User: What chemical problem does this site on a bacterial DUF2202 domain-containing protein pose for a 63-residue minibinder?

The target sequence is MLLDEHRAEAIYARVLLDFGDVRPFANIIGAEQTHAQALEGLFARYGLDRPANPYAAATVDGYPSVGAACAAGVEAEVDNAALYDRYLGLAMPDDVRRVLTSNRDASLDNHLPAFQRCAS

The starting binder is MSKTEIEFFYYAAKAIALLEYLSASEPDSPEEKEEFKRLEEKLEKLFKKEVKLERKMEEEAKQ

The two are predicted to dock like this:
């Protein structure tokens, strides 16, 4: 989950490097940082070391156009929500459930529609 | 901390670490997929135990 949020952030940062401050990537990259921070908060609460972040904007693959990046954003947000849905079916403590639900809902309700508009 | 609280934090730490490992994993071979399934079952058991401990902590706080 945390590594998946870091990967999405790096991909969106690469789009900004290649094409400038384009929407919706400029708007959404801050939300990916917030999702990672929420997950890091769970690690800190329970005294866990966070996994290293192997992703960087300079090392992830770029896209040939903003339109291609938007289409990839649609797929990425669907895949992110499915990752959270895979585990939300389990019983879990309230704080864990709250973080997973909030991050999943943001992907489906906010990010996905923004990328769909851009891809169309 | 109470004994129940200590146990809760111990198992919560284990479950969150396992959750991140599983969610970051892409098993390829049949052996890796079978181990992944086993670990997902372990995660479910850890979470069920934590929910029971969470309820017990709430009940102890009422006393």
């Amino acid at each position: 989950m945390l590594l998946d949020e870091h990967r999405a952030e790096a991909i969106y940062a690469r789009v900004l490097l290649d094409f400038g401050d384009v929407r919706p990537f400029a708007n959404i990259i801050g939300a990916e940082q917030t999702h990672a921070q929420a997950l890091e908060g769970l690690f800190a609460r329970y005294g866990l070391d966070r996994p290293a972040n192997p992703y960087a904007a300079a090392t992830v693959d770029g896209y040939p156009s903003v339109g291609a990046a938007c289409a990839a954003g649609v797929e990425a947000e669907v895949d992110n929500a499915a990752l959270y849905d895979r585990y939300l079916g389990l019983a879990m403590p309230d704080d864990v459930r709250r973080v997973l639900t909030s991050n999943r809902d943001a992907s489906l309700d906010n990010h996905l529609p923004a990328f769909q508009r851009c891809a169309s | 901390m109470s004994k129940t609280e200590i146990e809760f934090f111990y198992y919560a730490a284990k479950a969150i670490a396992l959750l991140e490992y599983l969610s970051a994993s892409e098993p390829d071979s049949p052996e890796e997929k079978e181990e992944f399934k086993r670990l997902e079952e372990k995660l479910e058991k850890l979470f069920k135990k934590e929910v029971k401990l969470e309820r017990k902590m709430e009940e102890e706080a009422k006393q």

Expert: The site is largely hydrophobic, with leucines and aromatic rings on helices and loops, but it also presents charges and exposed backbone. The binder's two helices must cover the greasy surface without stranding polar groups away from water. All structures and binding effects here are computed, not measured.

User: Is binding predicted to survive I16W intact?

Expert: No, it weakens sharply, with no reliable pose. Ile16, on the binder's first helix, nestles among the target's Phe43, Tyr46, Leu48 and Val96. Tryptophan is also hydrophobic, but its double ring is probably too bulky for that space.

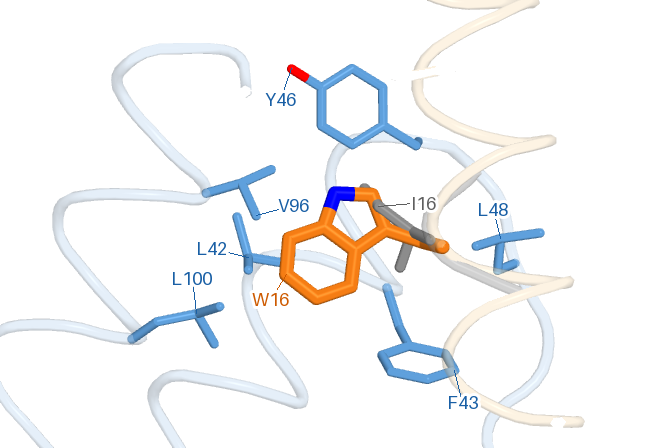
I16W overlaid on the parent pose near target Phe43, Tyr46, Leu48 and Val96, with the old side chain gray, the new one orange and target residues blue. Each close-up shows one of several predicted models, with close polar atoms joined by dashes; the text goes by what most predictions agree on, which may be fewer bonds.

User: Which is predicted to bind more tightly, the E44R mutant or the parent sequence?

Expert: The parent sequence, by far. Glu44, on the binder's second helix, lies against the target's Leu90, and the mutant cannot be placed with confidence. A longer, positively charged side chain may be hard to accommodate beside that leucine.

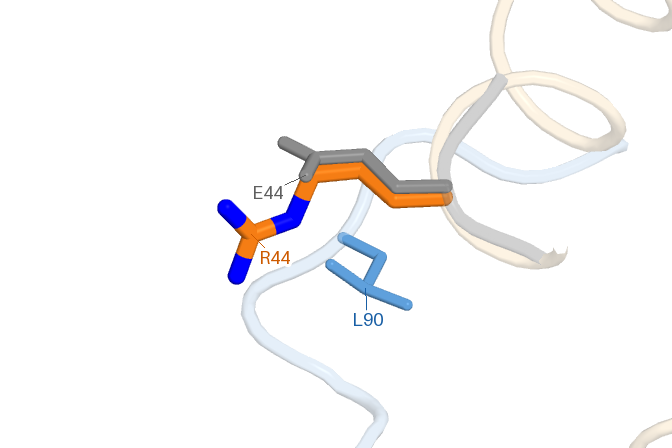
E44R overlaid on the parent pose beside target Leu90.

User: Is the F36Y mutant predicted to bind more strongly?

Expert: No, it appears to bind more weakly. Phe36, on the second helix, only grazes the target's Tyr87. Tyrosine hydrogen-bonds to target Arg86 and Tyr87 and rests against Arg86, while binder Ser23 gains contact with Tyr87. These gains don't explain the decline, though new hydrogen bonds must always repay the cost of displacing water.

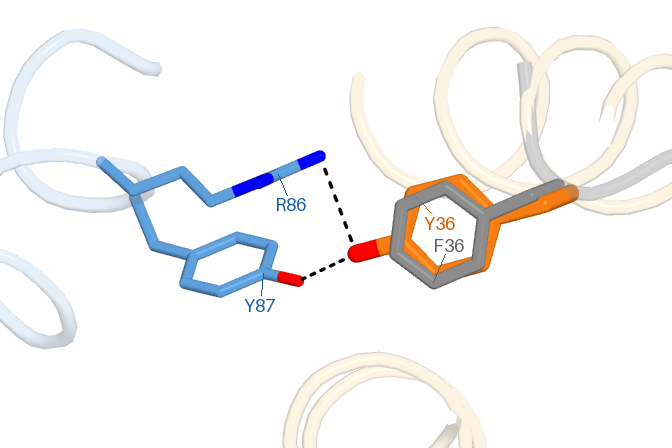
F36Y with target Arg86 and Tyr87.

User: Is F47Y expected to increase affinity?

Expert: No, a large decrease is expected, and no dependable pose emerges. Phe47, on the second helix, sits against the target loop of Leu90, Ala91, Met92 and Pro93. Tyrosine adds only a hydroxyl, which may lack room or a polar partner there.

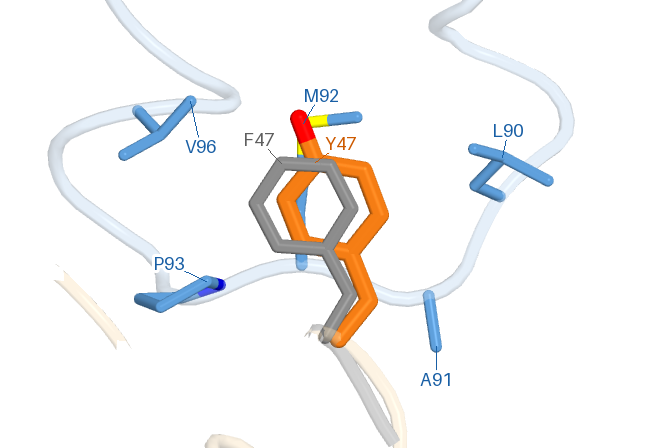
F47Y overlaid on the parent pose by target Leu90, Ala91, Met92 and Pro93.

User: Does the A12Y mutant outperform the parent sequence in predicted binding?

Expert: No, they are on par. Ala12, on the first helix, touches the target's Tyr46. Tyrosine also reaches Leu42, Arg45 and Leu48, hydrogen-bonding to the Leu42 backbone, and small contacts appear elsewhere. However, binder Ile16 loses target Tyr46, Leu48 and Val96, so gains and losses plausibly cancel. Alanine stays.

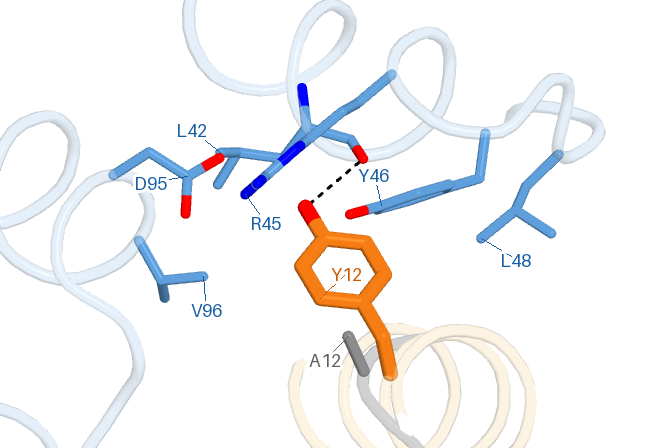
A12Y with target Leu42, Arg45, Tyr46 and Leu48.

User: Does modelled binding hold up with A24P?

Expert: No, it falls steeply, leaving the pose uncertain. Ala24 touches the target's Leu3 from late in the first helix. Proline lacks the amide hydrogen a helix needs, and may distort the stretch that meets the target's N-terminus.

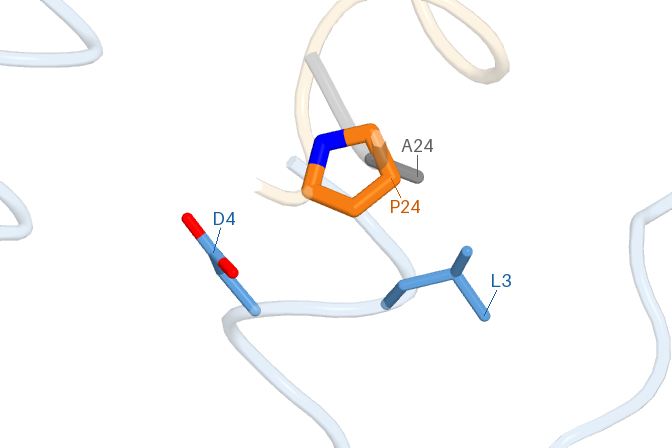
A24P with target Leu3 and Asp4.

User: Between the E50Y mutant and the parent sequence, which has the tighter computed binding?

Expert: The parent sequence. Glutamate and tyrosine at this second-helix position both touch the target's Pro93. In the mutant, binder Val51 gains contact with Pro93 while binder Phe8 loses it, so the new ring may disturb useful packing.

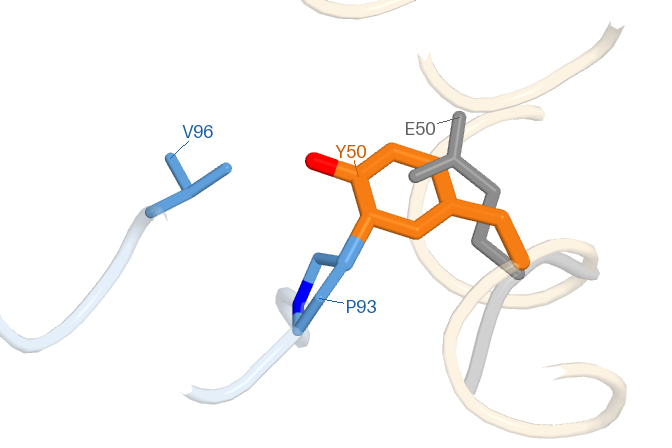
E50Y with target Pro93 and Val96.

User: Is the E44A mutant predicted to bind more strongly?

Expert: Yes, it appears to, and it becomes the parent sequence. Alanine only brushes the target's Leu90, which glutamate lay against, so added contact is not the reason. Together with E44R, this suggests that a long, charged side chain is a burden beside this hydrophobic residue.

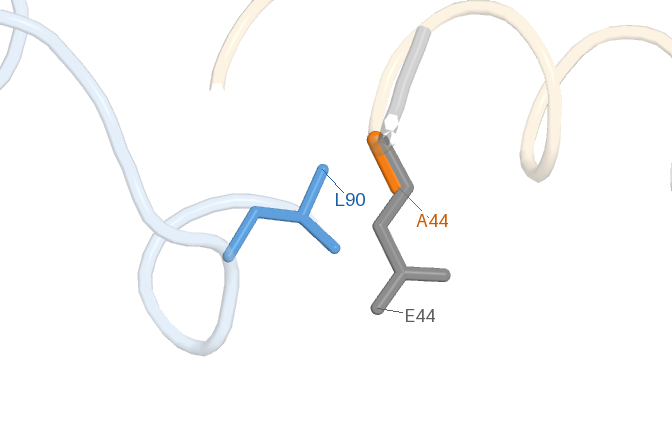
E44A beside target Leu90.

User: With Ala44 in place, is F47Y expected to increase affinity?

Expert: No, a large decrease is expected, again without a trustworthy pose. Phe47 now touches the target's Val96 as well as Leu90 through Pro93, an enclosure that seems ill suited to a hydroxyl.

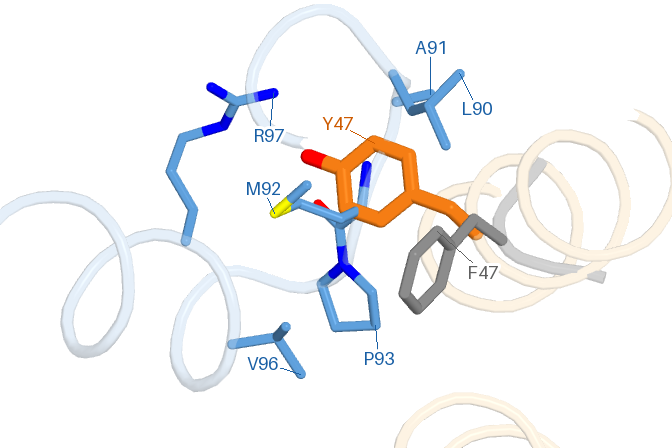
F47Y overlaid on the Ala44 parent pose near target Leu90 through Pro93 and Val96.

User: Does the L22V mutant outperform the parent sequence in the predictions?

Expert: No, it underperforms badly. Leu22, on the first helix, has only glancing contact with the target's Tyr87, and valine has no consistent contact. The pose shifts, and binder Glu54 stops packing against target Asp94. Shorter, beta-branched valine suits helices less well, so the damage may start within the binder.

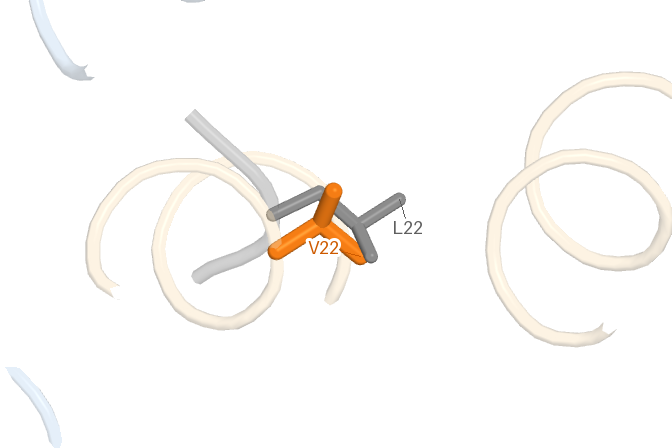
L22V with the old binder overlaid on the new pose and no target residue close enough to draw.

User: Does predicted binding come through E20L intact?

Expert: No, it weakens. Glu20, on the first helix, hydrogen-bonds to the backbone of the target's Met1, Leu2 and Leu3, and touches Met1, Leu2, Phe43 and Pro51. Leucine keeps only the packing with Met1 and Phe43. Exposed backbone amides suit a carboxylate, so losing those bonds is the likely cost.

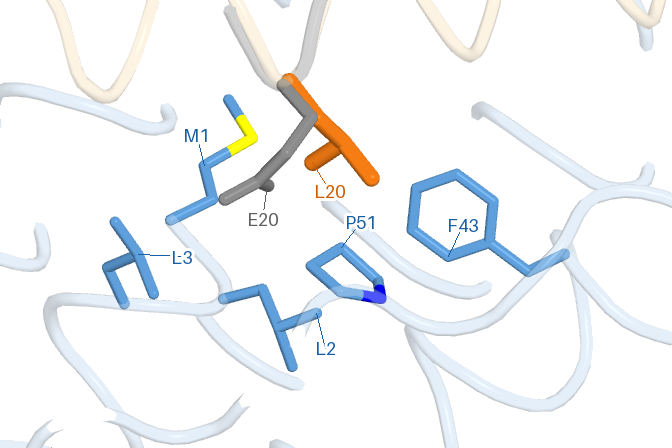
E20L with target Met1, Leu2, Leu3, Phe43 and Pro51.

User: Which should bind more tightly in the prediction, the F9E mutant or the parent sequence?

Expert: The mutant, which becomes the parent sequence and retains Ala44. Glutamate at this first-helix position touches the target's Tyr46, as phenylalanine did, while binder Ile16 trades target Val96 for Leu42. The cause is unclear. Target Arg45 is nearby and could favor a negative charge, but no salt bridge appears.

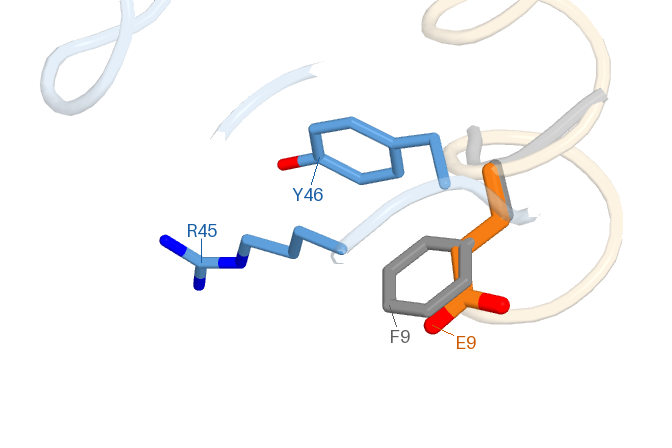
F9E with target Arg45 and Tyr46.

User: Is the E7L mutant predicted to bind more strongly?

Expert: No, it appears comparable, so Glu7 stays. Neither side chain at this first-helix position makes lasting contact with the target, which probably leaves the added hydrophobic surface nothing to cover.

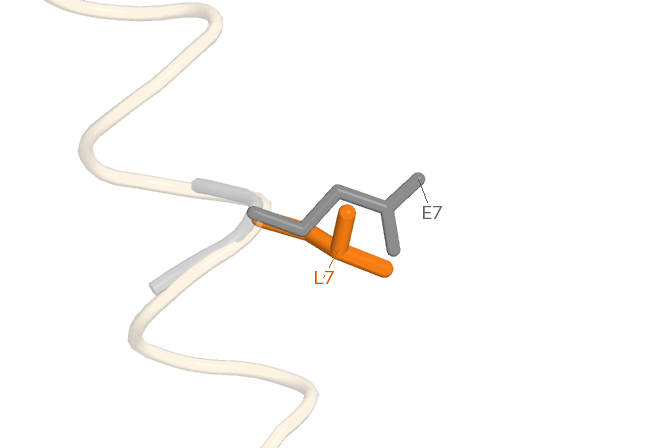
E7L, with no target residue close enough to draw.

User: Is F8D expected to raise affinity?

Expert: No, a steep drop is expected, and the binder cannot be reliably positioned. Phe8, on the first helix, spans the target's Tyr46 and Pro93. Short, charged aspartate probably cannot replace a ring between those surfaces, even though neighboring position 9 accepts an acid.

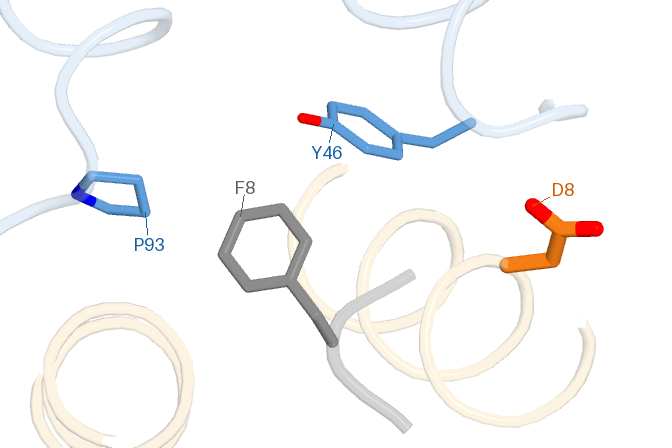
F8D overlaid on the parent pose with target Tyr46 and Pro93.

User: Now that Glu9 is present too, does F47Y beat the parent sequence in predicted binding?

Expert: No, it falls far short, with no convincing pose. Phe47 still lies against target Leu90 through Pro93 and Val96. The same result in each background points to a local intolerance of the hydroxyl.

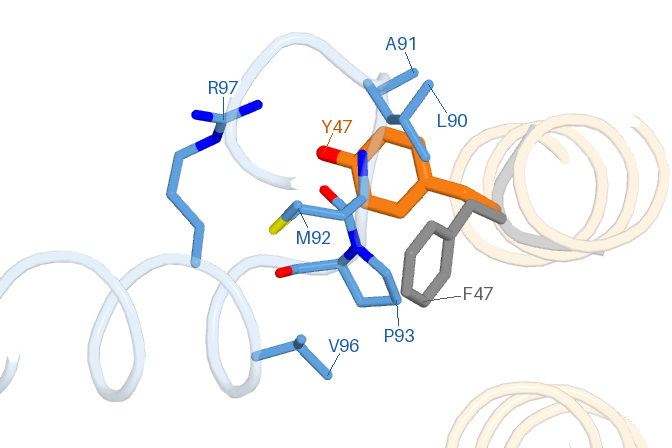
F47Y overlaid on the Glu9 and Ala44 parent pose near target Leu90 through Pro93 and Val96.

User: Is binding predicted to withstand E40D?

Expert: No, it weakens greatly, and the pose is unresolved. In the parent sequence, Glu40 on the second helix forms a salt bridge with the target's Arg86 and a hydrogen bond to Tyr87. Aspartate keeps the charge but is a carbon shorter, perhaps too short to reach both.

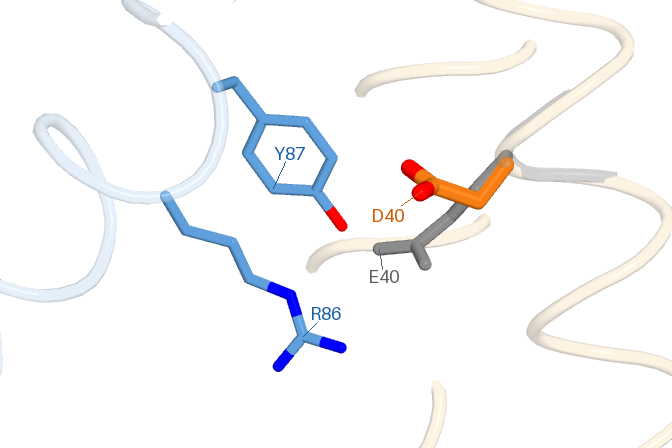
E40D overlaid on the parent pose with target Arg86 and Tyr87.

User: Which has the tighter modelled binding, the E20F mutant or the parent sequence?

Expert: The parent sequence, by a wide margin, and the mutant has no secure pose. Like leucine, phenylalanine cannot make Glu20's hydrogen bonds to the backbone of target Met1, Leu2 and Leu3. Its rigid bulk near target Phe43 may add to the penalty.

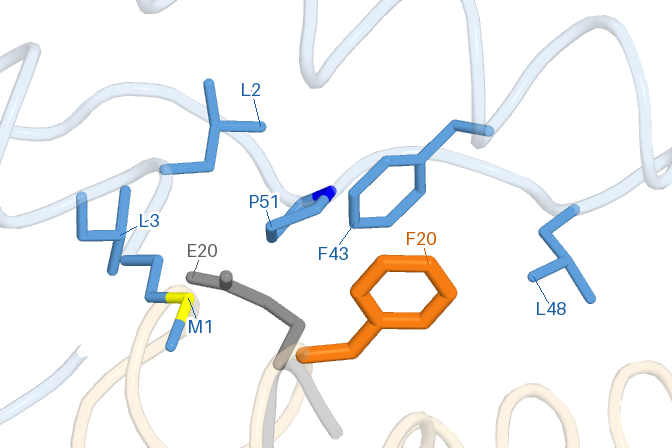
E20F with target Met1, Leu2, Leu3 and Phe43.

User: Is the E54D mutant predicted to bind more strongly?

Expert: No, it appears far weaker, with its placement in doubt. Glu54, on the second helix, touches the target's Pro93 and Asp94 and hydrogen-bonds to the Asp94 backbone, despite their like charges. Aspartate may lose that reach while keeping the repulsion.

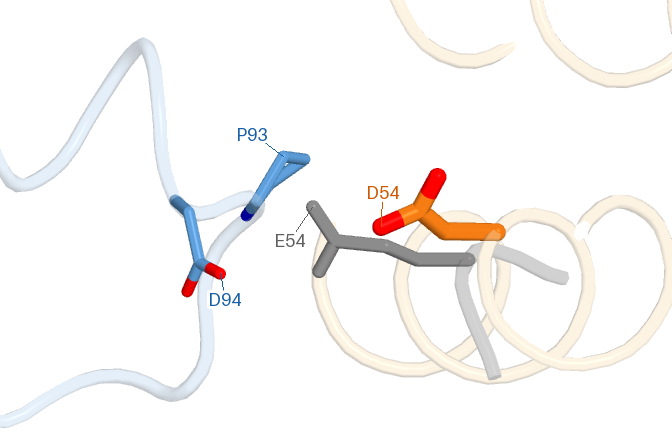
E54D with target Pro93 and Asp94.

User: Is I16W expected to increase affinity in this parent sequence?

Expert: No, a large decrease is expected, with no credible pose. Ile16 now sits among target Leu42, Phe43, Tyr46 and Leu48, and this slightly altered setting apparently still has no room for tryptophan.

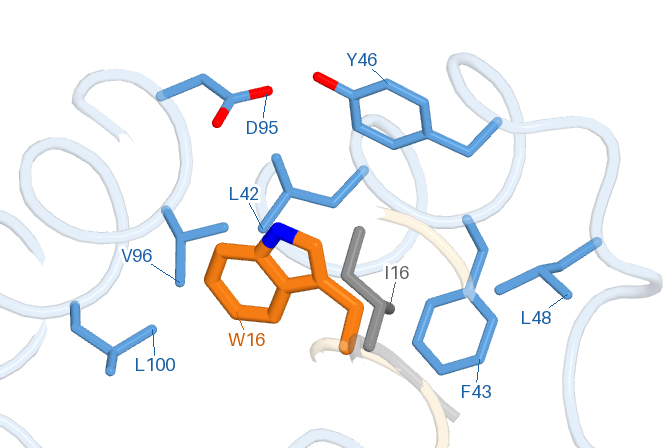
I16W overlaid on the Glu9 and Ala44 parent pose with target Leu42, Phe43, Tyr46 and Leu48.

User: Which design is best overall?

Expert: The one carrying E44A and F9E. It is predicted to bind far better than the starting binder, with a confidently modelled interface.

Its sequence is MSKTEIEFEYYAAKAIALLEYLSASEPDSPEEKEEFKRLEEKLAKLFKKEVKLERKMEEEAKQ

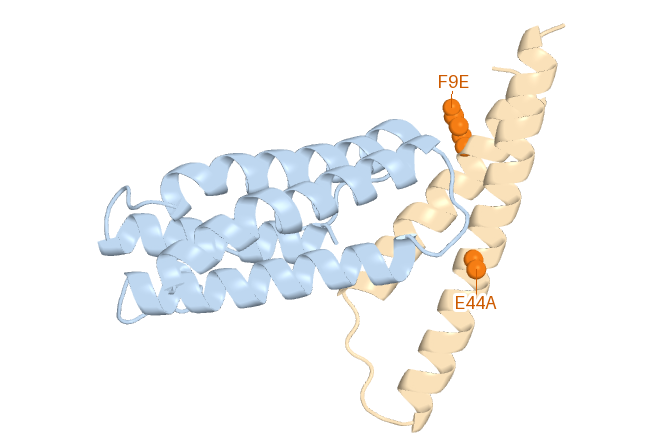
The final complex, with the target pale blue, the binder pale orange and the F9E and E44A side chains as orange spheres.

User: What does this target want from a binder?

Expert: The predictions favor closely fitted hydrophobic side chains: binder Ile16 in the target patch around Phe43, Tyr46 and Leu48, Phe8 across Tyr46 and Pro93, and Phe47 against the loop from Leu90 to Pro93. They also favor glutamates with enough reach: Glu20 for the target's N-terminal backbone, Glu40 for Arg86 and Tyr87, and Glu54 for the Asp94 backbone. Around these, they prefer small Ala44 beside target Leu90, Glu9 by target Tyr46, and helix-friendly Leu22 and Ala24.

They disfavor tryptophan at binder position 16, tyrosine at 36, 47 or 50, hydrophobic replacements at 20, aspartate at 8, 40 or 54, long charged side chains at 44, valine at 22 and proline at 24. Extra contacts alone, as at positions 12 and 36, bring no predicted gain.